Editing a nanobody against a Margulisiibacteriota cysteine hydrolase

The target is a cysteine hydrolase, or possibly one domain of it, from an unclassified Candidatus Margulisiibacteriota bacterium.

Target sequence: MDLKKKNTALLIIDVQIGLFRKKTPIYSELELLKNITTLITRSRTANIPIIFVQHSNKSRLIEDSDDWQIHPQLACQSSDVFIRKQHGSAFEETSLQNELDQKQISTLVITGIVTHGCVRATCYDAIKLGYEVVLAQDAHSGFNQDDGVYIEEWNAKFAAENIVLMPTESIYNLL

Starting nanobody, numbered sequentially along the chain: QVQLQESGGGLVQAGGSLRLSCAASGNINLEDDSGWYRQAPGKEREFVAAIDDEGKLTYADSVKGRFTISRDNAKNTVYLQMNSLKPEDTAVYYCASEFTGYWGQGTQVTVSS

Computed backbone of the complex, before any changes:
Amino acid sequence: MDLKKKNTALLIIDVQIGLFRKKTPIYSELELLKNITTLITRSRTANIPIIFVQHSNKSRLIEDSDDWQIHPQLACQSSDVFIRKQHGSAFEETSLQNELDQKQISTLVITGIVTHGCVRATCYDAIKLGYEVVLAQDAHSGFNQDDGVYIEEWNAKFAAENIVLMPTESIYNLL
Amino acid sequence: QVQLQESGGGLVQAGGSLRLSCAASGNINLEDDSGWYRQAPGKEREFVAAIDDEGKLTYADSVKGRFTISRDNAKNTVYLQMNSLKPEDTAVYYCASEFTGYWGQGTQVTVSS
């Protein structure tokens, strides 16, 4: 699979400061951030569009609050695409599909949090909408502290749903 | 599979009270950020109340002083005590585990005038 020959975008779901400040930590959060940052850096050198998705609600993630901001380690640039959402799927009632269509994107590399929530909902909608979906198998996570069993179980479920699972290292080499 | 289950809805006269419960099973922990939302026919789903992982409470202006969210961590259950109910409170009420994408199936609350 040669992702350079496909119209690919990197999608980073809900990696926002407030979710890293919760009492229960994100499972393997340092490795998660490292893997996402690796894909961001590679995408910049490969001229792959980077799309940041920011969730908001009326409590912890109030739009434009400090907690709502994207994690600073991701080093966003003003040229990146930013999508604001209030539902689980990054497609639901957002401009995401319009942004992808304008760039003629057909393949999504998906990362972010949480695995069975917004990541899952976005992956399933992307498949329904006809995108090829590559999920970075080690660049999504949640709050379950179970030695990675939750993530492994969900990766198996995703693989059964026409979602391509790859480690970050493999995606890096194919971009 | 249903991992969040609301109960306690029903028909009540204006001025009355109801208590909603939301029990979680599986890997959902309601000790984390949890909340209640509602949707009346033909309207968008709206926020009602939330409780965060430190116990901080947030309410929509329309329910402040009348509704109380609470949590029993031992039972993995979140409650919504609804007092002084108004016909405008008629809706399907949904429990949510915030940031996980899990929602309950909803429980109908109907407030008659």

Nothing here has been made or tested, so all structures and effects on binding are computed predictions.

Round 1 puts isoleucine in place of the binder's Asn29 and tyrosine in place of Glu31, both in CDR1, and aspartate in place of Glu54 in CDR2. What this produces is tighter predicted binding. None of the old residues holds a steady contact, and neither does Ile29. Tyr31, though, lies against the target's Thr24, Phe143 and Asn144 and hydrogen-bonds through its backbone to Lys22, while Asp54 rests on the target's Lys23. The binder's Asp53 and Glu98 also gain hydrogen bonds, to the target's Thr24 backbone and Asn57 respectively. A broad ring plausibly suits these loops, but the edits share the credit. All three carry forward into the reference, the best design so far.

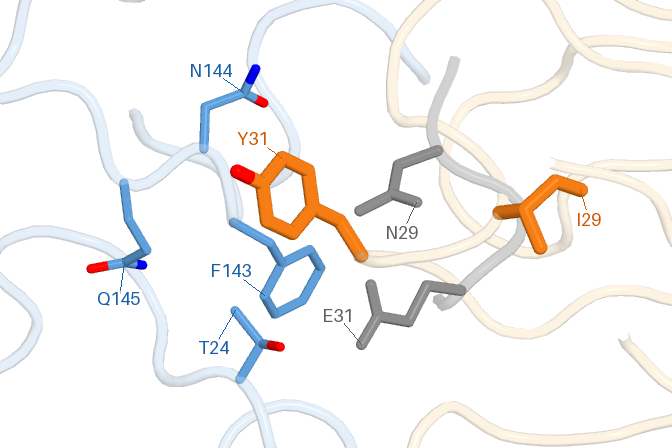
Tyrosine in place of Glu31 and isoleucine in place of Asn29, with old side chains in gray overlaid on the new pose, new ones in orange, and the target's Thr24, Phe143, Asn144 and Gln145 in blue. Throughout, dashed lines are the polar contacts of just the one model drawn; the description keeps to bonds found in a majority of the models.

Round 2 tries leucine in place of Tyr31 and threonine in place of Glu98 in CDR3. What the pair does, basically, is reduce predicted binding sharply. Leu31 keeps only the contact with the target's Phe143, and Thr98 merely grazes the target's Asn57, probably being too short for the hydrogen bond glutamate makes. The reference stays.

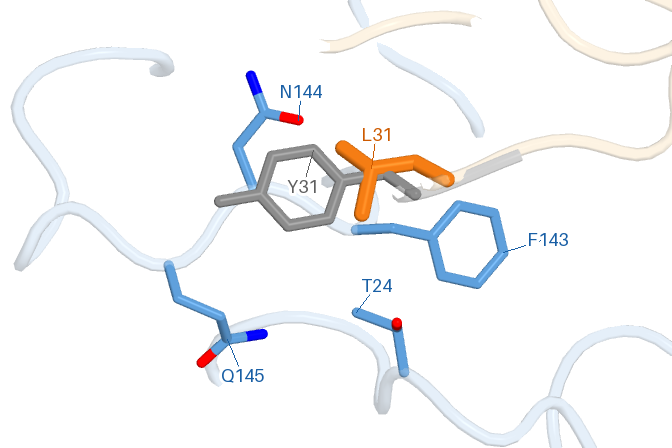
Leucine in place of Tyr31, with the target's Thr24, Phe143, Asn144 and Gln145.

Round 3 has glutamine in place of Asp32 in CDR1, with leucine in place of Glu98 and glutamate in place of Tyr102 in CDR3. Applied to the reference, these strongly disfavor binding in the model. The binder shifts: Gln32 meets the target's Phe143, Leu98 makes backbone hydrogen bonds to His55 and Asn57, and Glu102 trades tyrosine's packing on His116 for a salt bridge to Arg120. Meanwhile, CDR2 loses packing on the target's Lys23 and Ser59. New contacts evidently need not add up to a better interface.

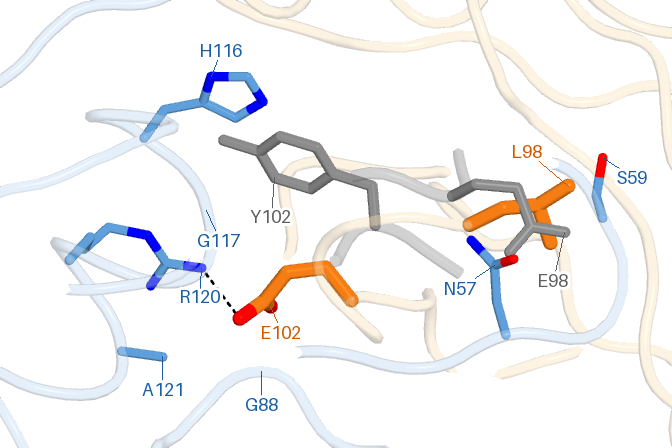
Leucine in place of Glu98 and glutamate in place of Tyr102, with target residues including Asn57, His116 and Arg120.

Round 4 uses glutamate in place of Asp32 and, in CDR2, glutamine in place of Asp53 and leucine in place of Thr58. Binding-wise, this variant is predicted to be badly impaired. It has no reliable pose, so only the old contacts are informative. Asp53 forms salt bridges with the target's Lys22 and Arg60 and hydrogen-bonds to the backbone of Lys23 and Thr24. Removing its charge from such a basic patch is my main suspect, though Thr58 also has a contact to lose, with the target's Ser59.

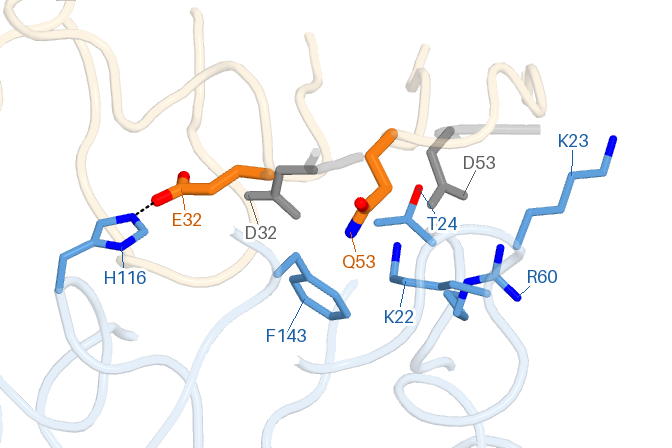
Glutamine in place of Asp53 and glutamate in place of Asp32, with target residues including Lys22, Lys23, Thr24 and Arg60.

Round 5 is leucine in place of Tyr31 on its own. Computed for this edit: weaker binding to the target. The pose moves and Leu31 holds no steady contact. Despite some new hydrogen bonds nearby, the binder's Asp52 and Asp53 lose their salt bridges to the target's Arg60 and Lys22 respectively. Tyrosine therefore seems to help seat the neighboring loop too. The drop is smaller than in round 2, suggesting that Thr98 adds a cost there.

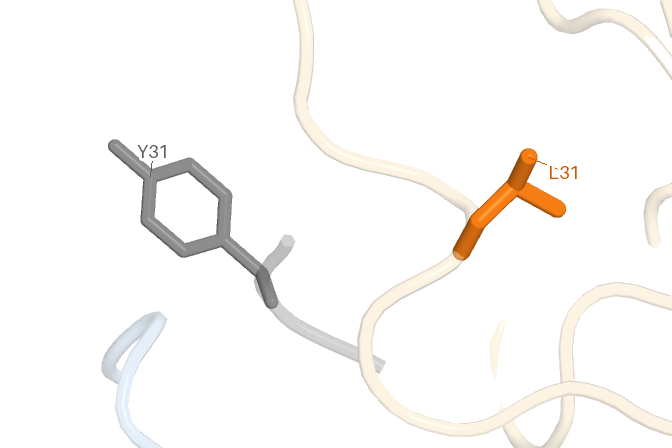
Leucine in place of Tyr31, with the old binder overlaid on the new pose and no target residue near enough to draw.

Round 6 puts serine in place of Asp32 and tyrosine in place of Phe99 in CDR3. What these produce in the model is weaker binding. Position 32 only brushes the target's Lys22 either way, and Tyr99 sits on the same Leu19, His55, Arg60 and Leu61 as phenylalanine. The contacts don't explain the loss, although a hydroxyl among leucines or one fewer negative charge could matter.

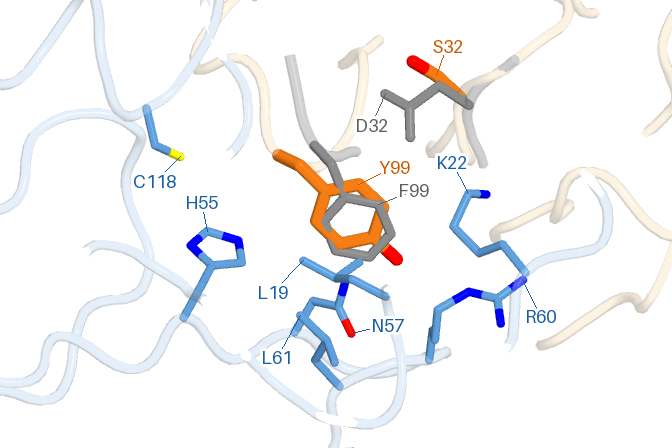
Tyrosine in place of Phe99 and serine in place of Asp32, with target residues including Leu19, Lys22, His55, Arg60 and Leu61.

Round 7 combines arginine in place of Tyr31, glycine in place of Asp53 and isoleucine in place of Tyr102. What the set does is cut predicted binding heavily. Arg31 hardly reaches the target's Asn144, Gly53 has no side chain for the salt bridges, and Ile102 leaves the target's His116. In the shifted pose, the binder's Asp54 takes up contacts with the target's Lys22 and Arg60, apparently without making up the loss.

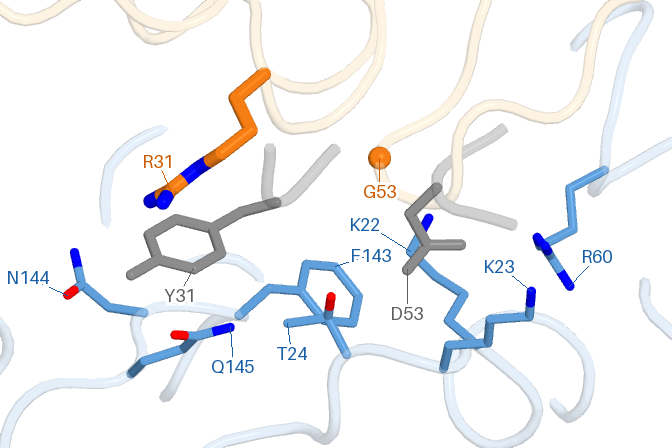
Glycine in place of Asp53 and arginine in place of Tyr31, with target residues including Lys22, Arg60, Phe143 and Asn144.

Round 8 has serine in place of Leu30 in CDR1 and serine in place of Thr100 in CDR3. Applied to the reference, the pair is predicted to favor binding. Leu30 has no steady partner, and Ser30 just skims the target's Thr24. Ser100 keeps threonine's packing on the target's His116 and adds a backbone hydrogen bond to it. Dropping a methyl group may let the loop settle closer, but neither edit is tried alone. Both join the reference.

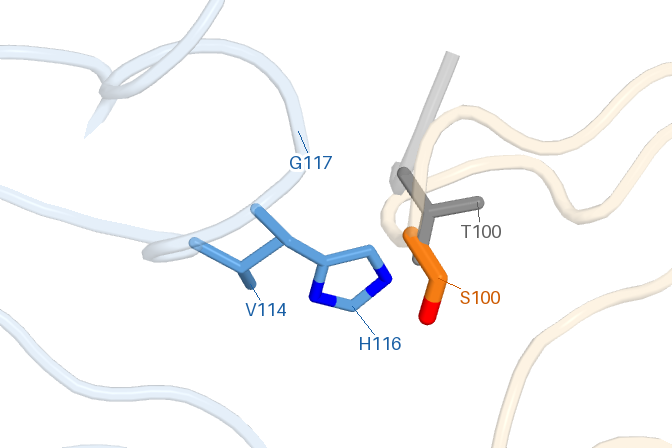
Serine in place of Thr100, with the target's Val114, His116 and Gly117.

Round 9 is leucine in place of Phe99. Binding-wise, this variant is impaired in the prediction. Leu99 still touches the target's Leu19 and Arg60, but exchanges Leu61 for Lys22, and the neighboring Glu98 loses its hydrogen bond to the target's Asn57. Hydrophobicity alone seems insufficient here, and the flat ring probably fits the space better.

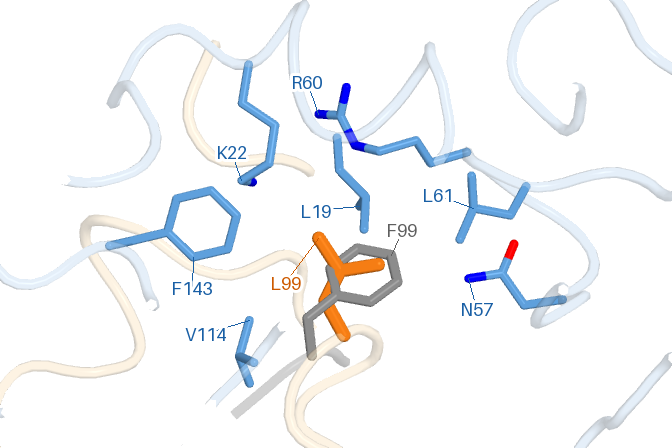
Leucine in place of Phe99, with target residues including Leu19, Lys22, Asn57, Arg60 and Leu61.

Round 10 tries tyrosine in place of Asp54 and tryptophan in place of Phe99. Computed for these edits: weaker binding. Both cover more of the target, Tyr54 lying on Lys22 and Lys23 and Trp99 adding Lys22 and His55. However, the binder's Tyr31 and Asp53 lose contacts with the target's Thr24, and Glu98 again loses its bond to Asn57. The extra bulk may be displacing better interactions.

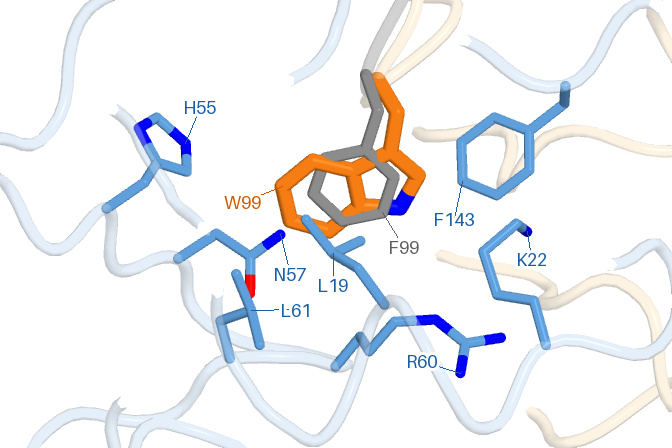
Tryptophan in place of Phe99, with target residues including Leu19, Lys22, His55, Arg60 and Leu61.

Round 11 puts asparagine in place of Tyr31, leucine in place of Glu98 and glycine in place of Phe99. What this produces is far weaker predicted binding, and no dependable pose. It removes the rings that sit on the target's Phe143 and Leu19, plus the side chain that bonds to Asn57, so the blame can't be divided.

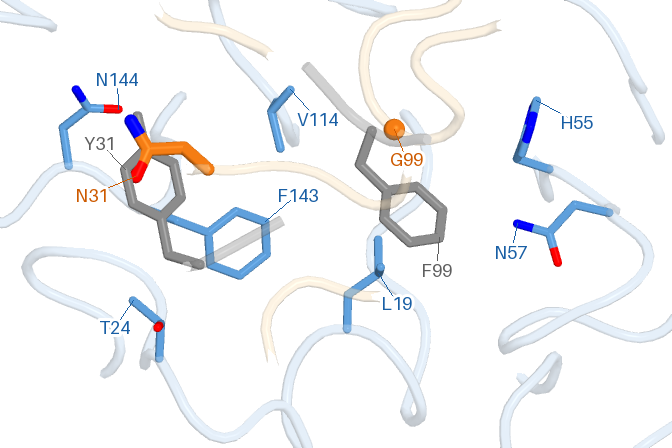
Glycine in place of Phe99 and asparagine in place of Tyr31, with target residues including Leu19, Thr24, Phe143 and Asn144.

Round 12 uses tyrosine in place of Asp33 in CDR1 and phenylalanine in place of Tyr102. What they do, basically, is lower predicted binding a great deal. Asp33 pairs with the target's Lys22 and Arg60. Tyr33 hydrogen-bonds to Arg60 and spreads over Leu19, Asn57 and Ser59, but has no charge to offer. The binder shifts, Phe102 moves from the target's His116 to Arg120, and Asp53 loses some of its hold. I infer that added surface is a poor substitute for those salt bridges.

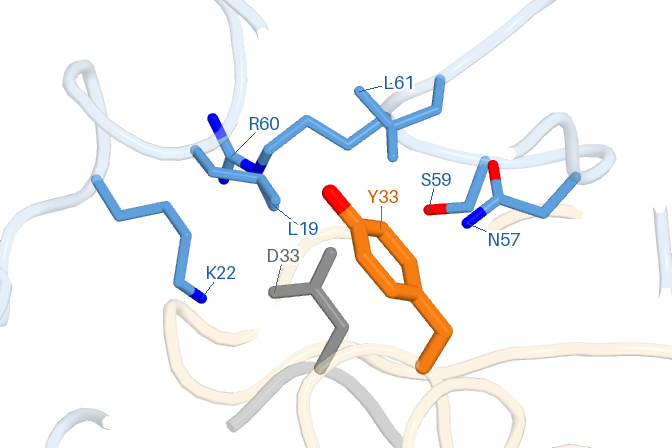
Tyrosine in place of Asp33, with target residues including Leu19, Lys22, Asn57, Ser59 and Arg60.

Round 13 has asparagine in place of Asp33, glutamate in place of Asp52 in CDR2, and phenylalanine in place of Ser100. Applied to the reference, these disfavor binding in the model. Neutral Asn33 loses the salt bridges, while the longer Glu52 now reaches the target's Lys22 as well as Arg60, perhaps partly compensating. Phe100 stays on the target's His116, but its backbone bonds to Arg120 instead. The pose shifts, and Tyr31 comes away from the target's Lys22 and Thr24.

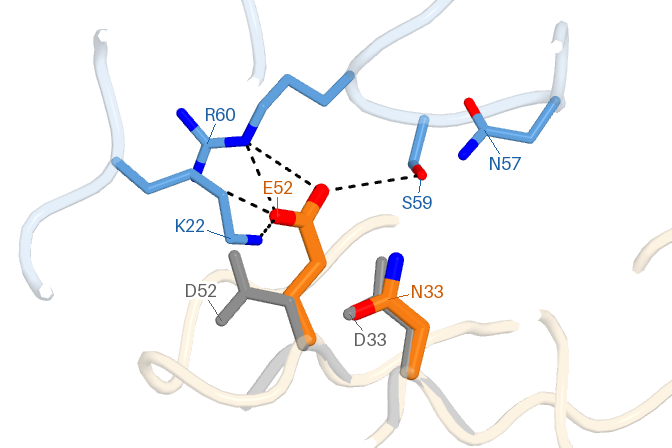
Glutamate in place of Asp52 and asparagine in place of Asp33, with the old binder overlaid on the new pose, beside the target's Lys22, Asn57, Ser59 and Arg60.

Round 14 tries tyrosine in place of Ala50 in CDR2 and threonine in place of Glu98. Binding-wise, the variant is predicted to be severely impaired. No trustworthy pose emerges. Ala50 sits at the fringe of the target's Ser59, where a large ring might not fit, and Thr98 may again fall short of the target's Asn57.

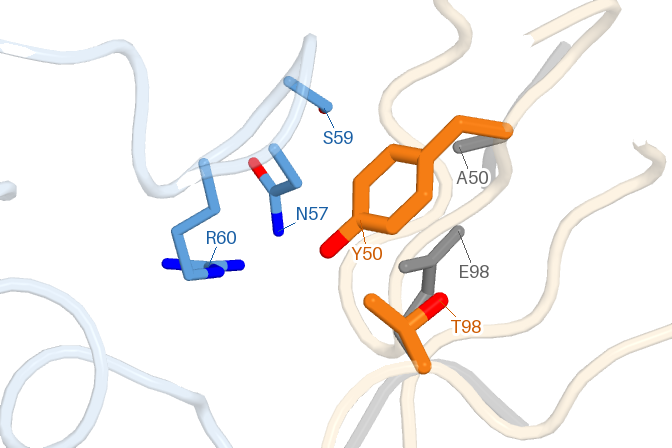
Threonine in place of Glu98 and tyrosine in place of Ala50, with the target's Asn57, Ser59 and Arg60.

Round 15 combines glutamate in place of Tyr31, tyrosine in place of Glu98 and lysine in place of Tyr102. Computed for this set: much weaker binding. Tyr98 reaches a new area of the target, hydrogen-bonding to Asp14 and the Ile113 backbone and lying against Leu19, His55, Val114 and Cys118. But the pose shifts, Glu31 and Lys102 make little or no contact, and Asp53 loses its backbone partners at the target's Lys23 and Thr24. Any merit in Tyr98 is hidden by the accompanying changes.

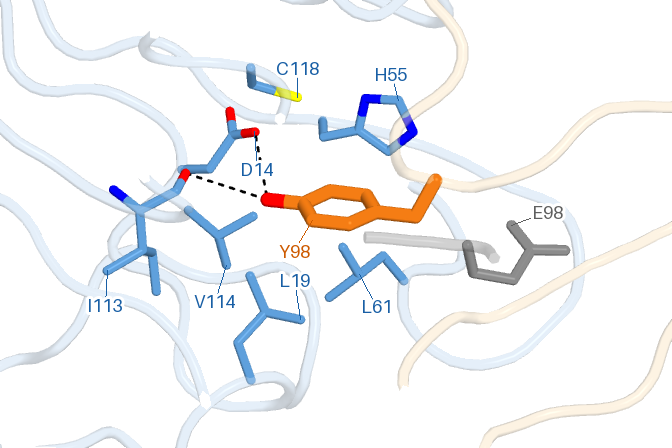
Tyrosine in place of Glu98, with target residues including Asp14, Leu19, His55, Val114 and Cys118.

Round 16 puts histidine in place of Tyr31 and glutamate in place of Thr58. What these produce is much weaker modelled binding. Glu58 rests on the target's Ser59 just as threonine does. His31 only grazes the target's Lys22, Thr24 and Phe143, and lacks tyrosine's hydrogen bond to Asn144 in the current reference. The smaller ring is the likelier cause, though it isn't isolated.

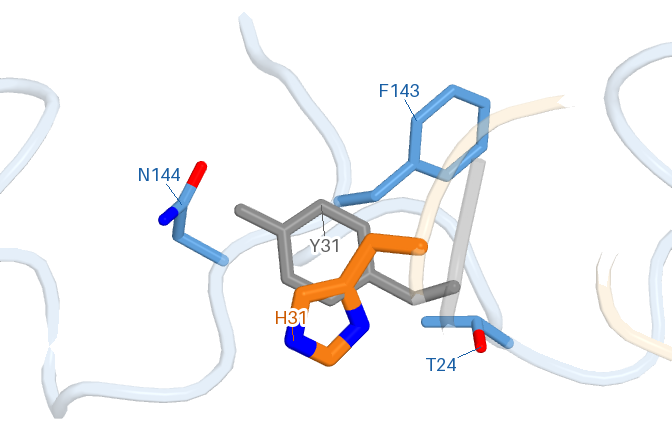
Histidine in place of Tyr31, with the target's Thr24, Phe143 and Asn144.

Round 17 is glutamine in place of Gly101 in CDR3. What it does is boost predicted binding. Glycine scarcely meets the target's Gly117, whereas Gln101 fits against Gly88, Gly117 and Cys118 and hydrogen-bonds to the Gly88 backbone. Target glycines leave their backbone accessible, which plausibly suits a slender side chain with an amide tip. Ser100 loses its packing on the target's His116, but the binder's Ile28 and Asp32 now touch Phe143. This single edit earns the credit and enters the reference.

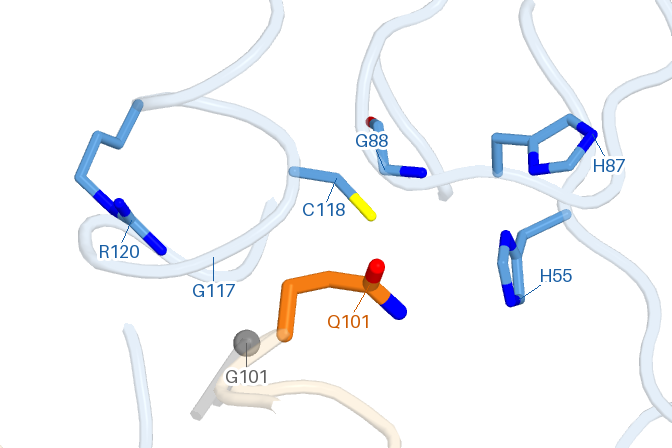
Glutamine in place of Gly101, with target residues including Gly88, Gly117 and Cys118.

Round 18 has tyrosine in place of Asn27 in CDR1, tyrosine in place of Asp52 and leucine in place of Tyr102. Applied to the reference, these are roughly binding-neutral in the prediction. Tyr27 finds no steady partner, and Leu102 retains only a light touch on the target's His116. Tyr52 exchanges the salt bridge to the target's Arg60 for packing and backbone hydrogen bonds at Ser59 and Arg60. Gains and losses may cancel, and the reference stays.

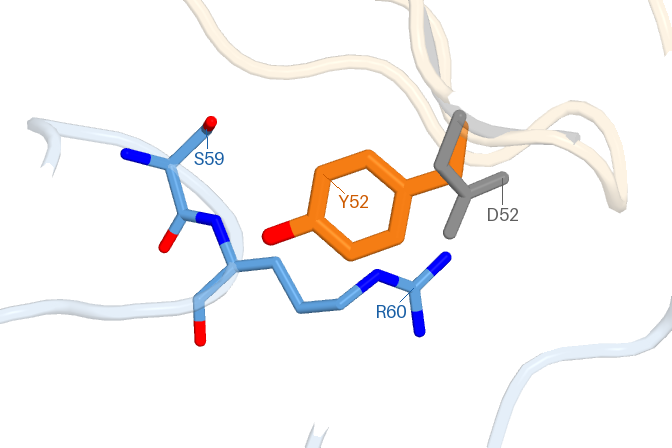
Tyrosine in place of Asp52, with the target's Ser59 and Arg60.

The best design overall is the one from round 17, carrying Ile29, Ser30, Tyr31, Asp54, Ser100 and Gln101. It has a confidently modelled interface and is predicted to bind far better than the starting nanobody.

Final sequence: QVQLQESGGGLVQAGGSLRLSCAASGNIISYDDSGWYRQAPGKEREFVAAIDDDGKLTYADSVKGRFTISRDNAKNTVYLQMNSLKPEDTAVYYCASEFSQYWGQGTQVTVSS

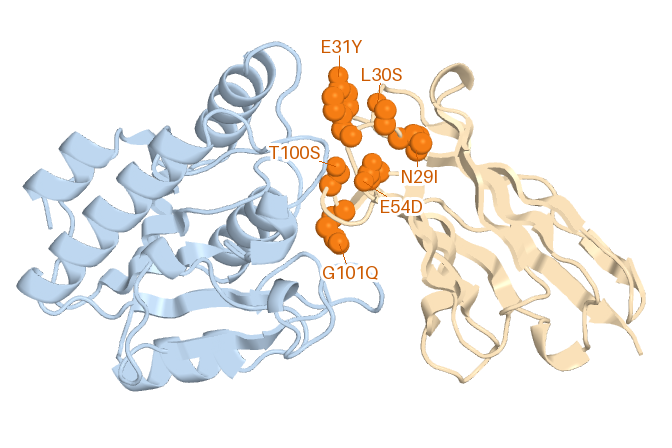
The final complex, with the target pale blue, the binder pale orange and side chains that differ from the start as orange spheres.

For this target, the predictions favor acidic side chains facing its Lys22 and Arg60, especially the binder's Asp33 and Asp53, although these are only ever replaced alongside other edits. They favor tyrosine at binder position 31 against the target's Thr24 and Phe143, and phenylalanine at 99 against Leu19, Arg60 and Leu61. Around that ring, CDR3 does best with glutamate at 98 to reach the target's Asn57, a small serine at 100 beside His116, and glutamine at 101 to reach the Gly88 backbone.

Binder positions 52 and 102 look more negotiable, since one variant changes both at little predicted cost. The predictions argue against neutralizing 33 or 53, replacing Tyr31, or resizing Phe99. They also discourage adding bulk merely to touch more of the target, because the variants that gain contacts while disturbing the hold on its Lys22 to Thr24 loop generally fare worse.